The target was a lipoprotein from Serratia, possibly a single domain of it.

Target sequence: MLTLRQTLAMILKCKNYDKTTFVRNMKRTFLICTIAISVVGCAPKPTMNQSQYQQTATLLAAVRKCNEDGNMDRTVAALGLRYLSDTMNRSYTYDPNLLQTYVAEMTTRASTSPPTKAQCNDISLMIEDRTQQIRINNENVRMQQEQINQWNSQRPVTTYCNKVGTQTFCNSY

The binder was a 68-residue minibinder, starting from: MSRLLARVALAQEYASENNQYLDPDELWWLFRALFSAQWNGKSPEELAEAVREFLREVSERRERRRRQ

The predicted pose of the binder on its target:
């Protein structure tokens, strides 16, 4: 069983460990996942099951309660709700009315058994990590597009010009 | 650092070492699953099993996509 300090050291080591290798692996993974995500984005989304409804509603209620109790910054809470909504709509087909039923249940539960400050901090850190992952992905996509644009603008164009009388005709291939 | 975030970080490290790095949506859904389990009083052993099951599901989903 890992202690908290050993766990933190592993996380910090992961972030600092092989930063260049990690970034390269992330770039390759993001490149492959970006292309695959585009293809998967056209595929049918799975239907959210009961467990996933409960998990989603639980996290949503927890974010709201953490903000209400002053255990989460308002801006972080707003981002968390946006990310939850965006990823849910991207990942699943679901019934919004059924979701609201679970949200009402979990909101009531959060009132009687609220998330602790430590739990609210965990959610905040995940929201911040998600924000950073989106930023990194956007930069990788931008750099990939710039490389494609540069390749296309540098693509050789062979121009043949033939003089026919006083006129010159040029064709590029 | 909480044990929940540590489990998320370990899952990502394991996936990365097997060239199966969890994308941001998958990481988010893993956290959602673990947070709900923890809030419902699941034991550390149950949380560890939940991570293993989640990684298996991701691997199977990716394998099905490759066969198409």
């Amino acid at each position: 069983m890992l202690t908290l300090r050993q766990t933190l050291a592993m996380i910090l080591k992961c972030k600092n460990y092989d930063k260049t290798t990690f970034v390269r692996n992330m770039k390759r993974t993001f490149l492959i996942c970006t292309i695959a995500i585009s293809v998967v984005g056209c595929a049918p989304k799975p239907t959210m099951n009961q467990s996933q409804y409960q998990q989603t509603a639980t996290l949503l209620a927890a974010v709201r309660k953490c903000n209400e109790d002053g255990n989460m910054d308002r801006t972080v809470a707003a981002l968390g709700l946006r990310y939850l909504s965006d990823t849910m709509n991207r990942s699943y087909t679901y019934d919004p009315n059924l979701l609201q039923t679970y949200v009402a249940e979990m909101t009531t539960r959060a009132s009687t058994s609220p998330p602790t400050k430590a739990q609210c901090n965990d959610i905040s850190l995940m929201i911040e990590d998600r924000t950073q992952q989106i930023r990194i992905n956007n930069e990788n996509v931008r750099m990939q597009q710039e490389q494609i644009n540069q390749w296309n603008s540098q693509r050789p164009v062979t121009t043949y010009c033939n003089k026919v009388g006083t006129q010159t005709f040029c064709n590029s291939y | 650092m909480s044990r929940l975030l540590a489990r998320v970080a370990l899952a990502q490290e394991y996936a990365s070492e097997n060239n199966q790095y969890l994308d941001p949506d998958e990481l988010w859904w893993l956290f959602r699953a673990l947070f709900s389990a923890q809030w419902n009083g699941k034991s550390p052993e149950e949380l560890a099993e939940a991570v293993r099951e989640f990684l298996r599901e991701v691997s199977e989903r990716r394998e099905r996509r490759r066969r198409q």

The site was mostly helical. Target L59, L84, I123 and M126 formed a nonpolar patch, bordered by Q55, T58, S91 and Y92 and by the charged R90, D122, D129 and R130. The binder laid its second helix across this patch, with its first helix near target D122 and L125. All structures and outcomes here were computed, and none was confirmed by experiment. Each round changed the running best, initially the starting design, and was compared with it.

Round 1 combined W28->F and A33->L, and predicted affinity fell sharply. Binder W28 had rested against target L59, L84, M126 and R130, while A33, also in the second helix, only grazed target Q55. The variant could not be placed reliably, and this round could not separate the two changes.

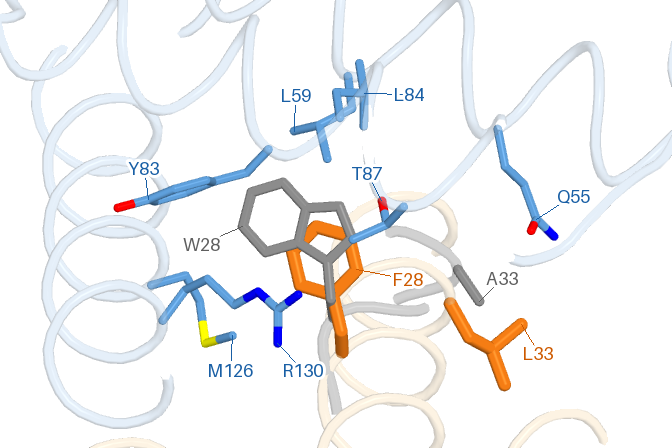
W28->F and A33->L on the earlier pose near target Q55, L84 and M126, with old side chains gray, new ones orange and target residues blue. Each close-up shows one of several predicted models, with close polar atoms joined by dashes; the description keeps to bonds found in a majority of the models.

With R56->P and Q68->A, round 2 came out behind in the prediction. Neither binder position had held a steady contact. The pose shifted and the terminal A68 brushed target A43. Proline lacks a backbone NH and may have disturbed the third helix, though it was not tested alone.

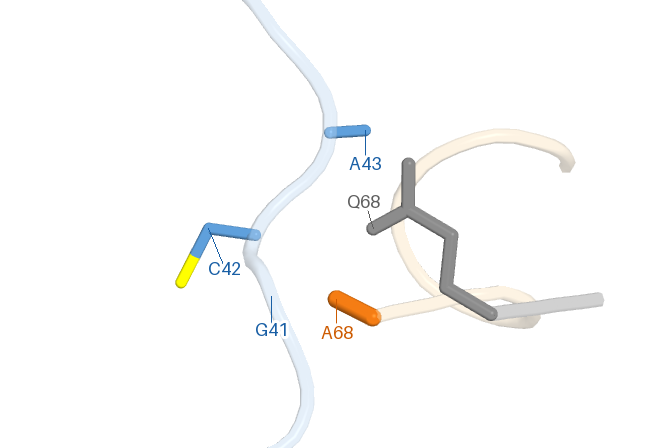
Q68->A near target C42 and A43, with the old binder laid onto the new pose.

Round 3 made A33->L alone, which was predicted to be severely damaging. Again no reliable pose emerged, so this change could have accounted for round 1 by itself. Alanine's faint contact with target Q55 explained little, but the position may have lacked room for leucine.

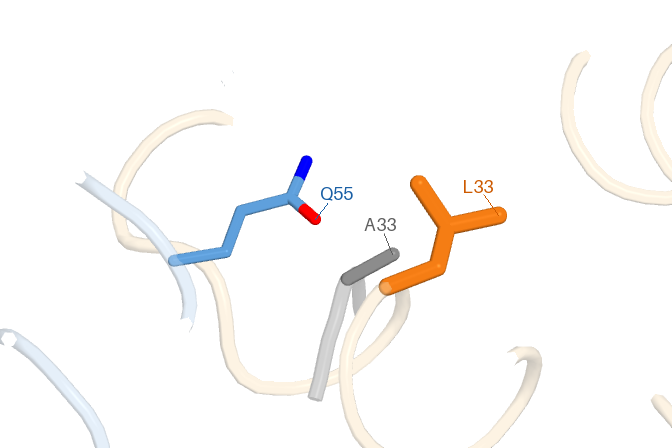
A33->L beside target Q55, laid onto the earlier pose.

In round 4, W28->F, W29->E and W39->Y improved the modelled interface and entered the running best. The pose shifted, and binder F28 settled against target Y83, L84 and M126. Binder W29 had hydrogen-bonded to target S91, whereas E29 bonded to both S91 and Y92, plausibly a good match of carboxylate to hydroxyls. At the helix's far end, binder Y39 kept the tryptophan's contact with target T58 and its bond to the S113 backbone. No change could be credited separately.

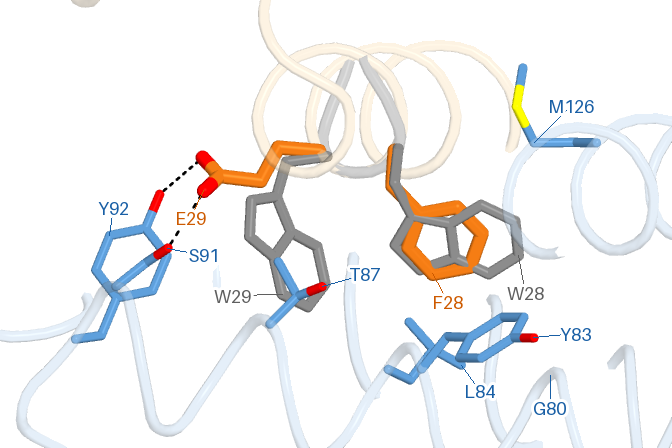
W28->F and W29->E near target Y83, L84, S91 and Y92, with the old binder laid onto the new pose.

Round 5 introduced L5->I, F28->Y and E57->Y, and the variant was expected to be a far weaker binder. Binder L5, in the first helix, had touched target D122, L125 and M126, while E57, in the third, barely reached the target. A hydroxyl at position 28 may have suited its nonpolar surroundings poorly, but without a dependable pose the cause stayed open.

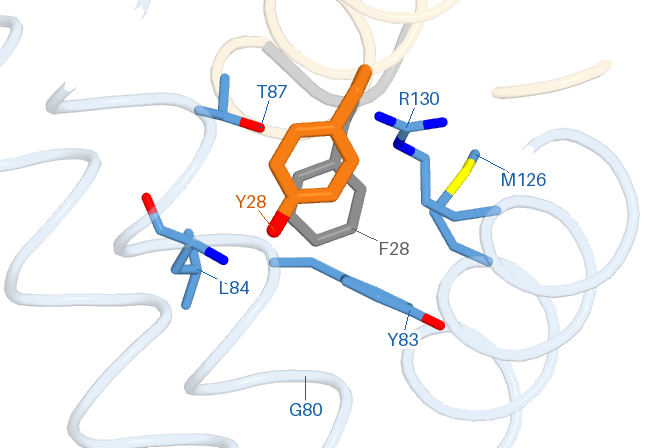
F28->Y among target Y83, L84 and M126, laid onto the earlier pose.

Predicted affinity rose in round 6 with A9->R and R32->T, and both were carried forward. Binder A9 had made no steady contact, but arginine reached from the first helix to form a salt bridge with target D129. Binder T32 kept contact with target Q55 and L59 while giving up L84 and a hydrogen bond to T56. The new charge pair, the removal of a charge beside the nonpolar patch, or both may have helped.

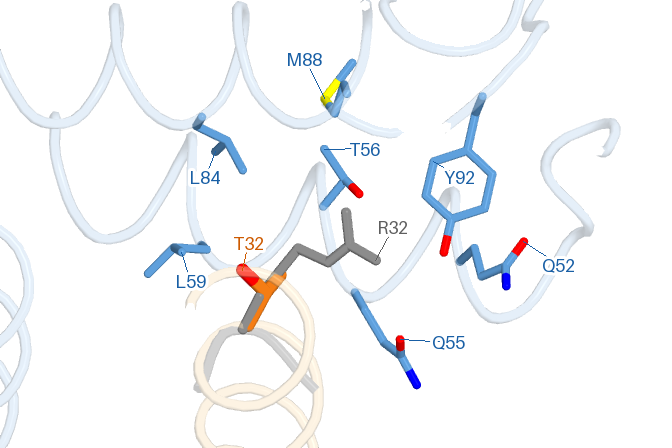
R32->T near target Q55, T56, L59 and L84.

The modelled interface deteriorated with Y39->H in round 7. Histidine still touched target T58 but lost P115 and the bond to the S113 backbone, probably because it was too short. Binder N40 also lost its hydrogen bond to target R109.

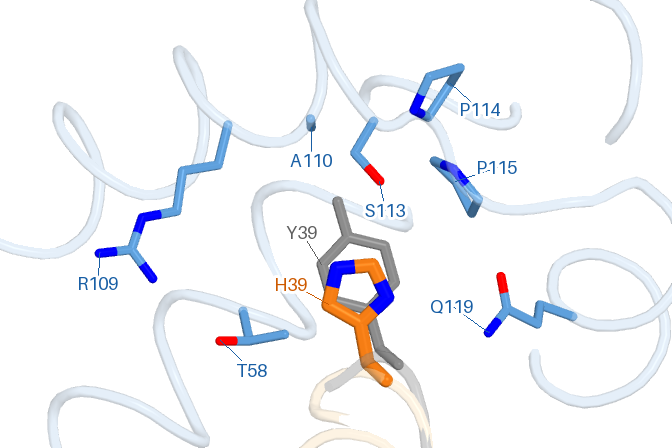
Y39->H near target T58, S113 and P115.

Round 8, with S2->K, L4->Y and D25->H, came out far behind in the prediction. Binder D25, early in the second helix, had formed salt bridges with target R90 and R130. Histidine replaced these with a hydrogen bond to R130 and contact with R90, likely a poor substitute for a negative charge. The pose shifted, and near the binder's N-terminus K2 lost serine's bond to target D122, although Y4 leaned on that residue.

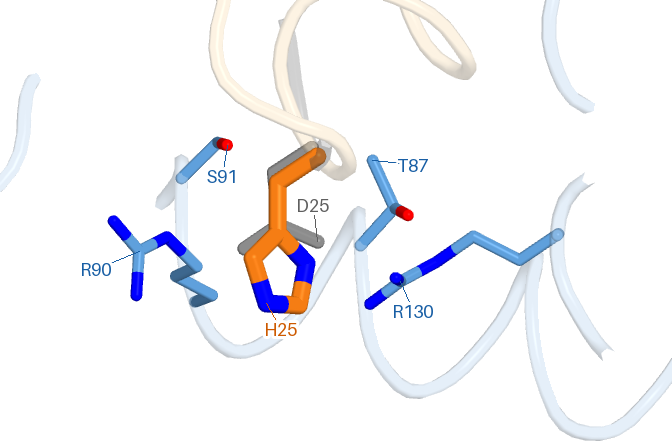
D25->H near target T87, R90 and R130.

F35->Q and Y39->M, in round 9, lowered predicted affinity steeply. Binder F35 had spanned target T58, L59, A62, Q119 and I123, and the polar glutamine retained only L59 and I123. Binder M39 lay against target T58, A62 and P115 but made no bond to S113. The salt bridge from binder R9 also disappeared. Losing either ring could have contributed.

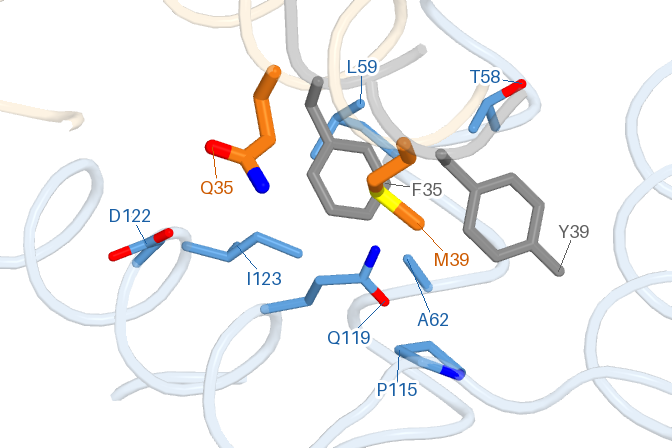
F35->Q and Y39->M near target T58, L59, P115 and I123.

Round 10 made the single change Q38->N, which was predicted to be advantageous and joined the running best. Binder Q38, late in the second helix, had only skimmed target Q119 and D122. Asparagine hydrogen-bonded to Q119, suggesting that the shorter side chain placed its amide better.

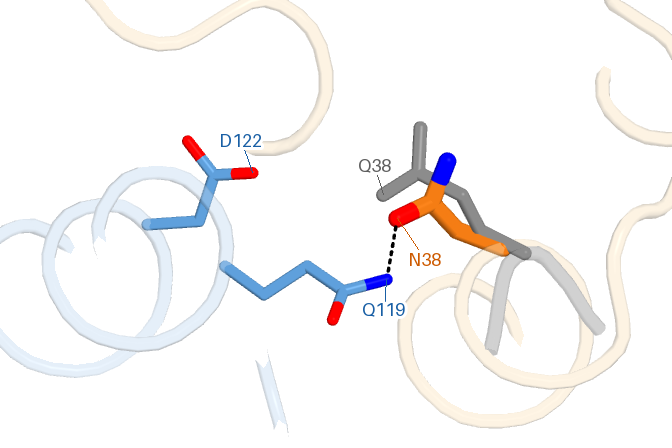
Q38->N beside target Q119 and D122.

S2->G and Q68->A left predicted affinity about level in round 11 and were not kept. Glycine lost serine's hydrogen bond to target D122, but the backbone of binder R3 formed one, perhaps compensating. At the other end, binder A68 gave up only faint contacts with target A43 and P44.

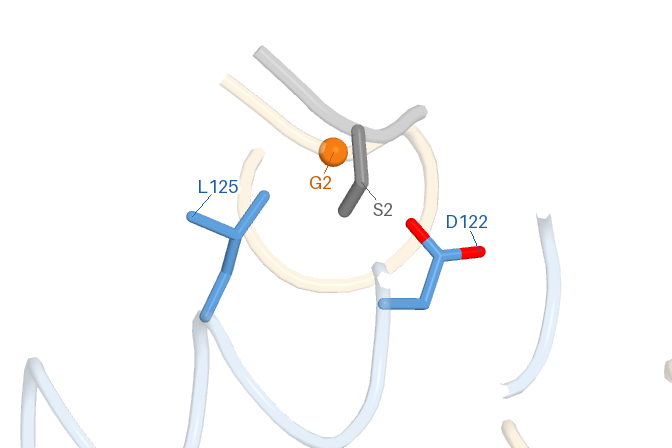
S2->G near target D122 and L125.

In round 12, S36->A was predicted to be tolerated, without displacing the running best. Alanine sat against target Q55 and T58 just as serine had, so the hydroxyl at this second-helix position appeared dispensable.

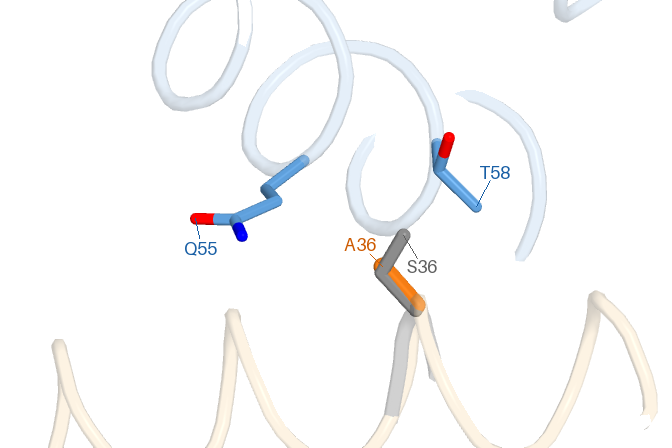
S36->A beside target Q55 and T58.

Round 13 joined P24->L with S36->A and Q68->A, and the prediction was essentially unchanged, so none was retained. Near the start of the second helix, binder L24 exchanged proline's contact with target R130 for Q133 and I134, possibly an even trade. The two alanines behaved as in rounds 11 and 12.

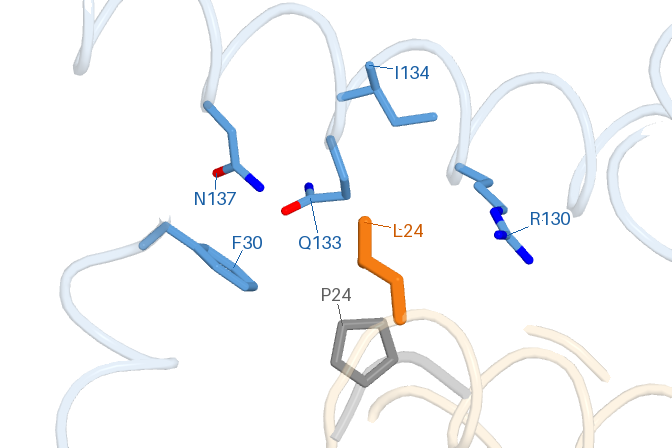
P24->L near target R130, Q133 and I134.

With N19->G, P24->L and E57->M, round 14 was expected to give a much weaker binder. No trustworthy pose was found. Neither the binder's loop residue N19 nor E57 had held a steady contact, so the contacts offered no explanation. Since leucine at 24 had been accommodated before, suspicion fell on the other changes or the combination.

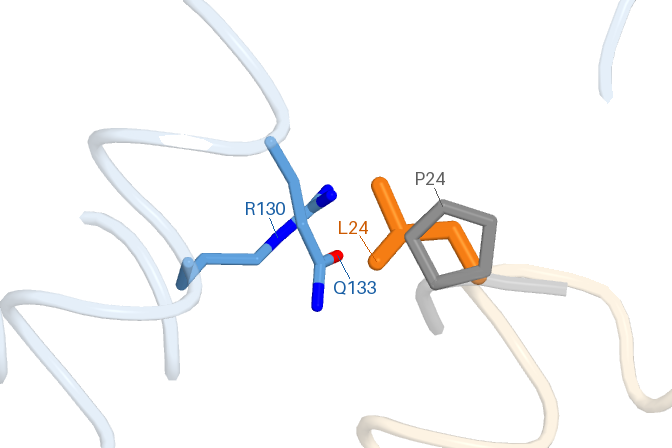
P24->L near target R130 and Q133, laid onto the earlier pose.

Round 15 brought L5->Q, N40->D and E57->M, and the modelled interface deteriorated. Binder L5 had rested on target L125 and D129, while glutamine touched L125 and bonded to its backbone. Binder D40 gained a salt bridge with target R109, and M57 barely met the target. However, the pose shifted and binder R9 lost its salt bridge with target D129, which may have outweighed the gains.

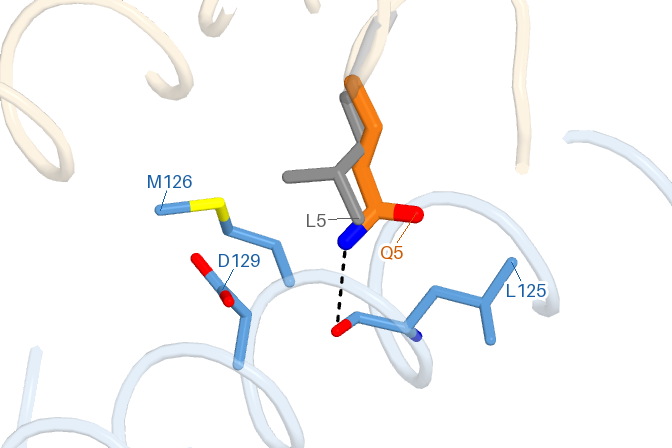
L5->Q near target L125, M126 and D129.

Predicted affinity dropped a long way in round 16, with L5->A, F28->Y and E29->D. Binder A5 made no steady contact. Binder Y28 bonded to the backbone of target G80 but lost M126, and the shorter D29 held target Y92 without bonding to S91. Binder R61 also lost its bond to target Y92. The blame could not be divided among the changes.

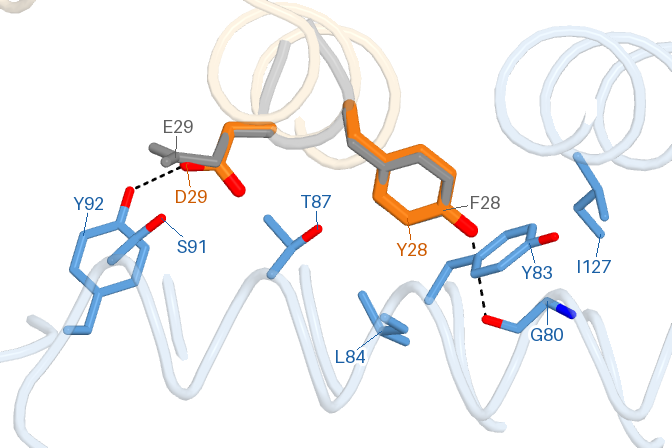
F28->Y and E29->D near target G80, L84, S91 and Y92.

L5->Q alone came out behind in the prediction in round 17. Glutamine made no steady contact, and the bridge between binder R9 and target D129 vanished, as in round 15. Leucine's packing on target L125 may therefore have held the first helix in place for that bridge.

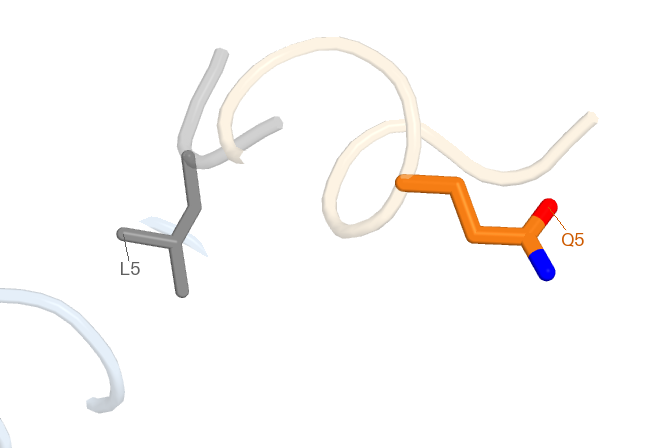
L5->Q with the old binder laid onto the new pose and no target residue close enough to draw.

Round 18 applied A33->L to the running best, and it was again predicted to be very damaging. This time a pose formed, with binder L33 against target Q55 and binder L27 gaining contact with target M126. These added contacts did not explain the loss, though crowding remained a possible cause.

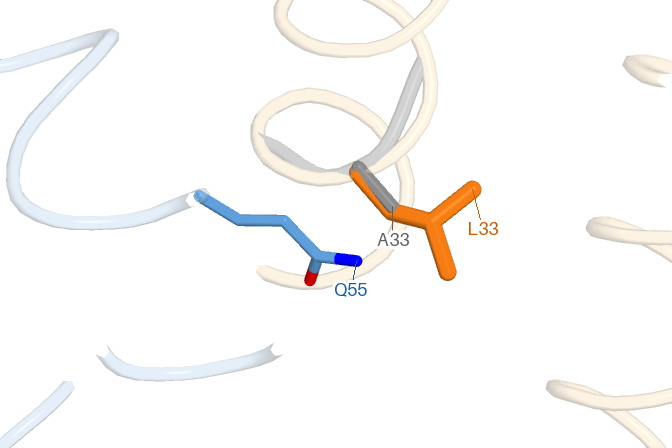
A33->L beside target Q55.

The best design overall came from round 10 and carried A9->R, W28->F, W29->E, R32->T, Q38->N and W39->Y. It had a confidently modelled interface and was expected to be a far stronger binder than the start.

Final sequence: MSRLLARVRLAQEYASENNQYLDPDELFELFTALFSANYNGKSPEELAEAVREFLREVSERRERRRRQ

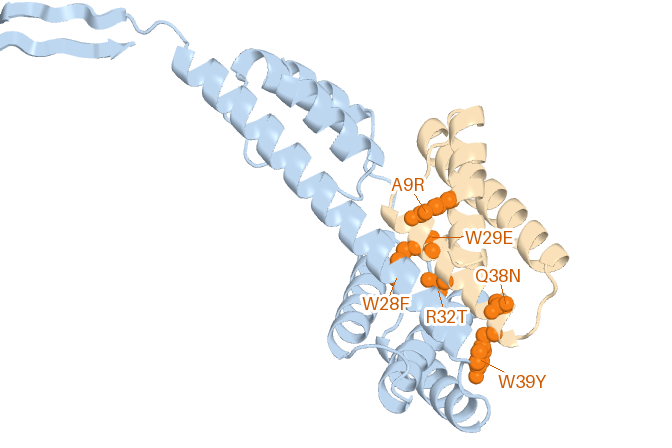
The final complex, with the target pale blue, the binder pale orange and side chains that differ from the start as orange spheres.

For this target, the predictions favored a nonpolar core on the binder's second helix, with F28, F31 and F35 covering target L59, Y83, L84, I123 and M126, although F31 was never varied. Around it they favored well-placed polar partners: binder D25 for target R90 and R130, E29 for S91 and Y92, N38 for Q119, and Y39 for the S113 backbone, with the compact T32 beside target L59. On the first helix, they favored L5 against target L125 and R9 paired with target D129.

Binder positions 2, 24, 36 and 68 appeared more forgiving. The clearest things to avoid were leucine at 33, glutamine at 5 and histidine at 39. Tyrosine at 28, histidine at 25, glutamine at 35 and proline at 56 were also disfavored, but only in combination with other changes.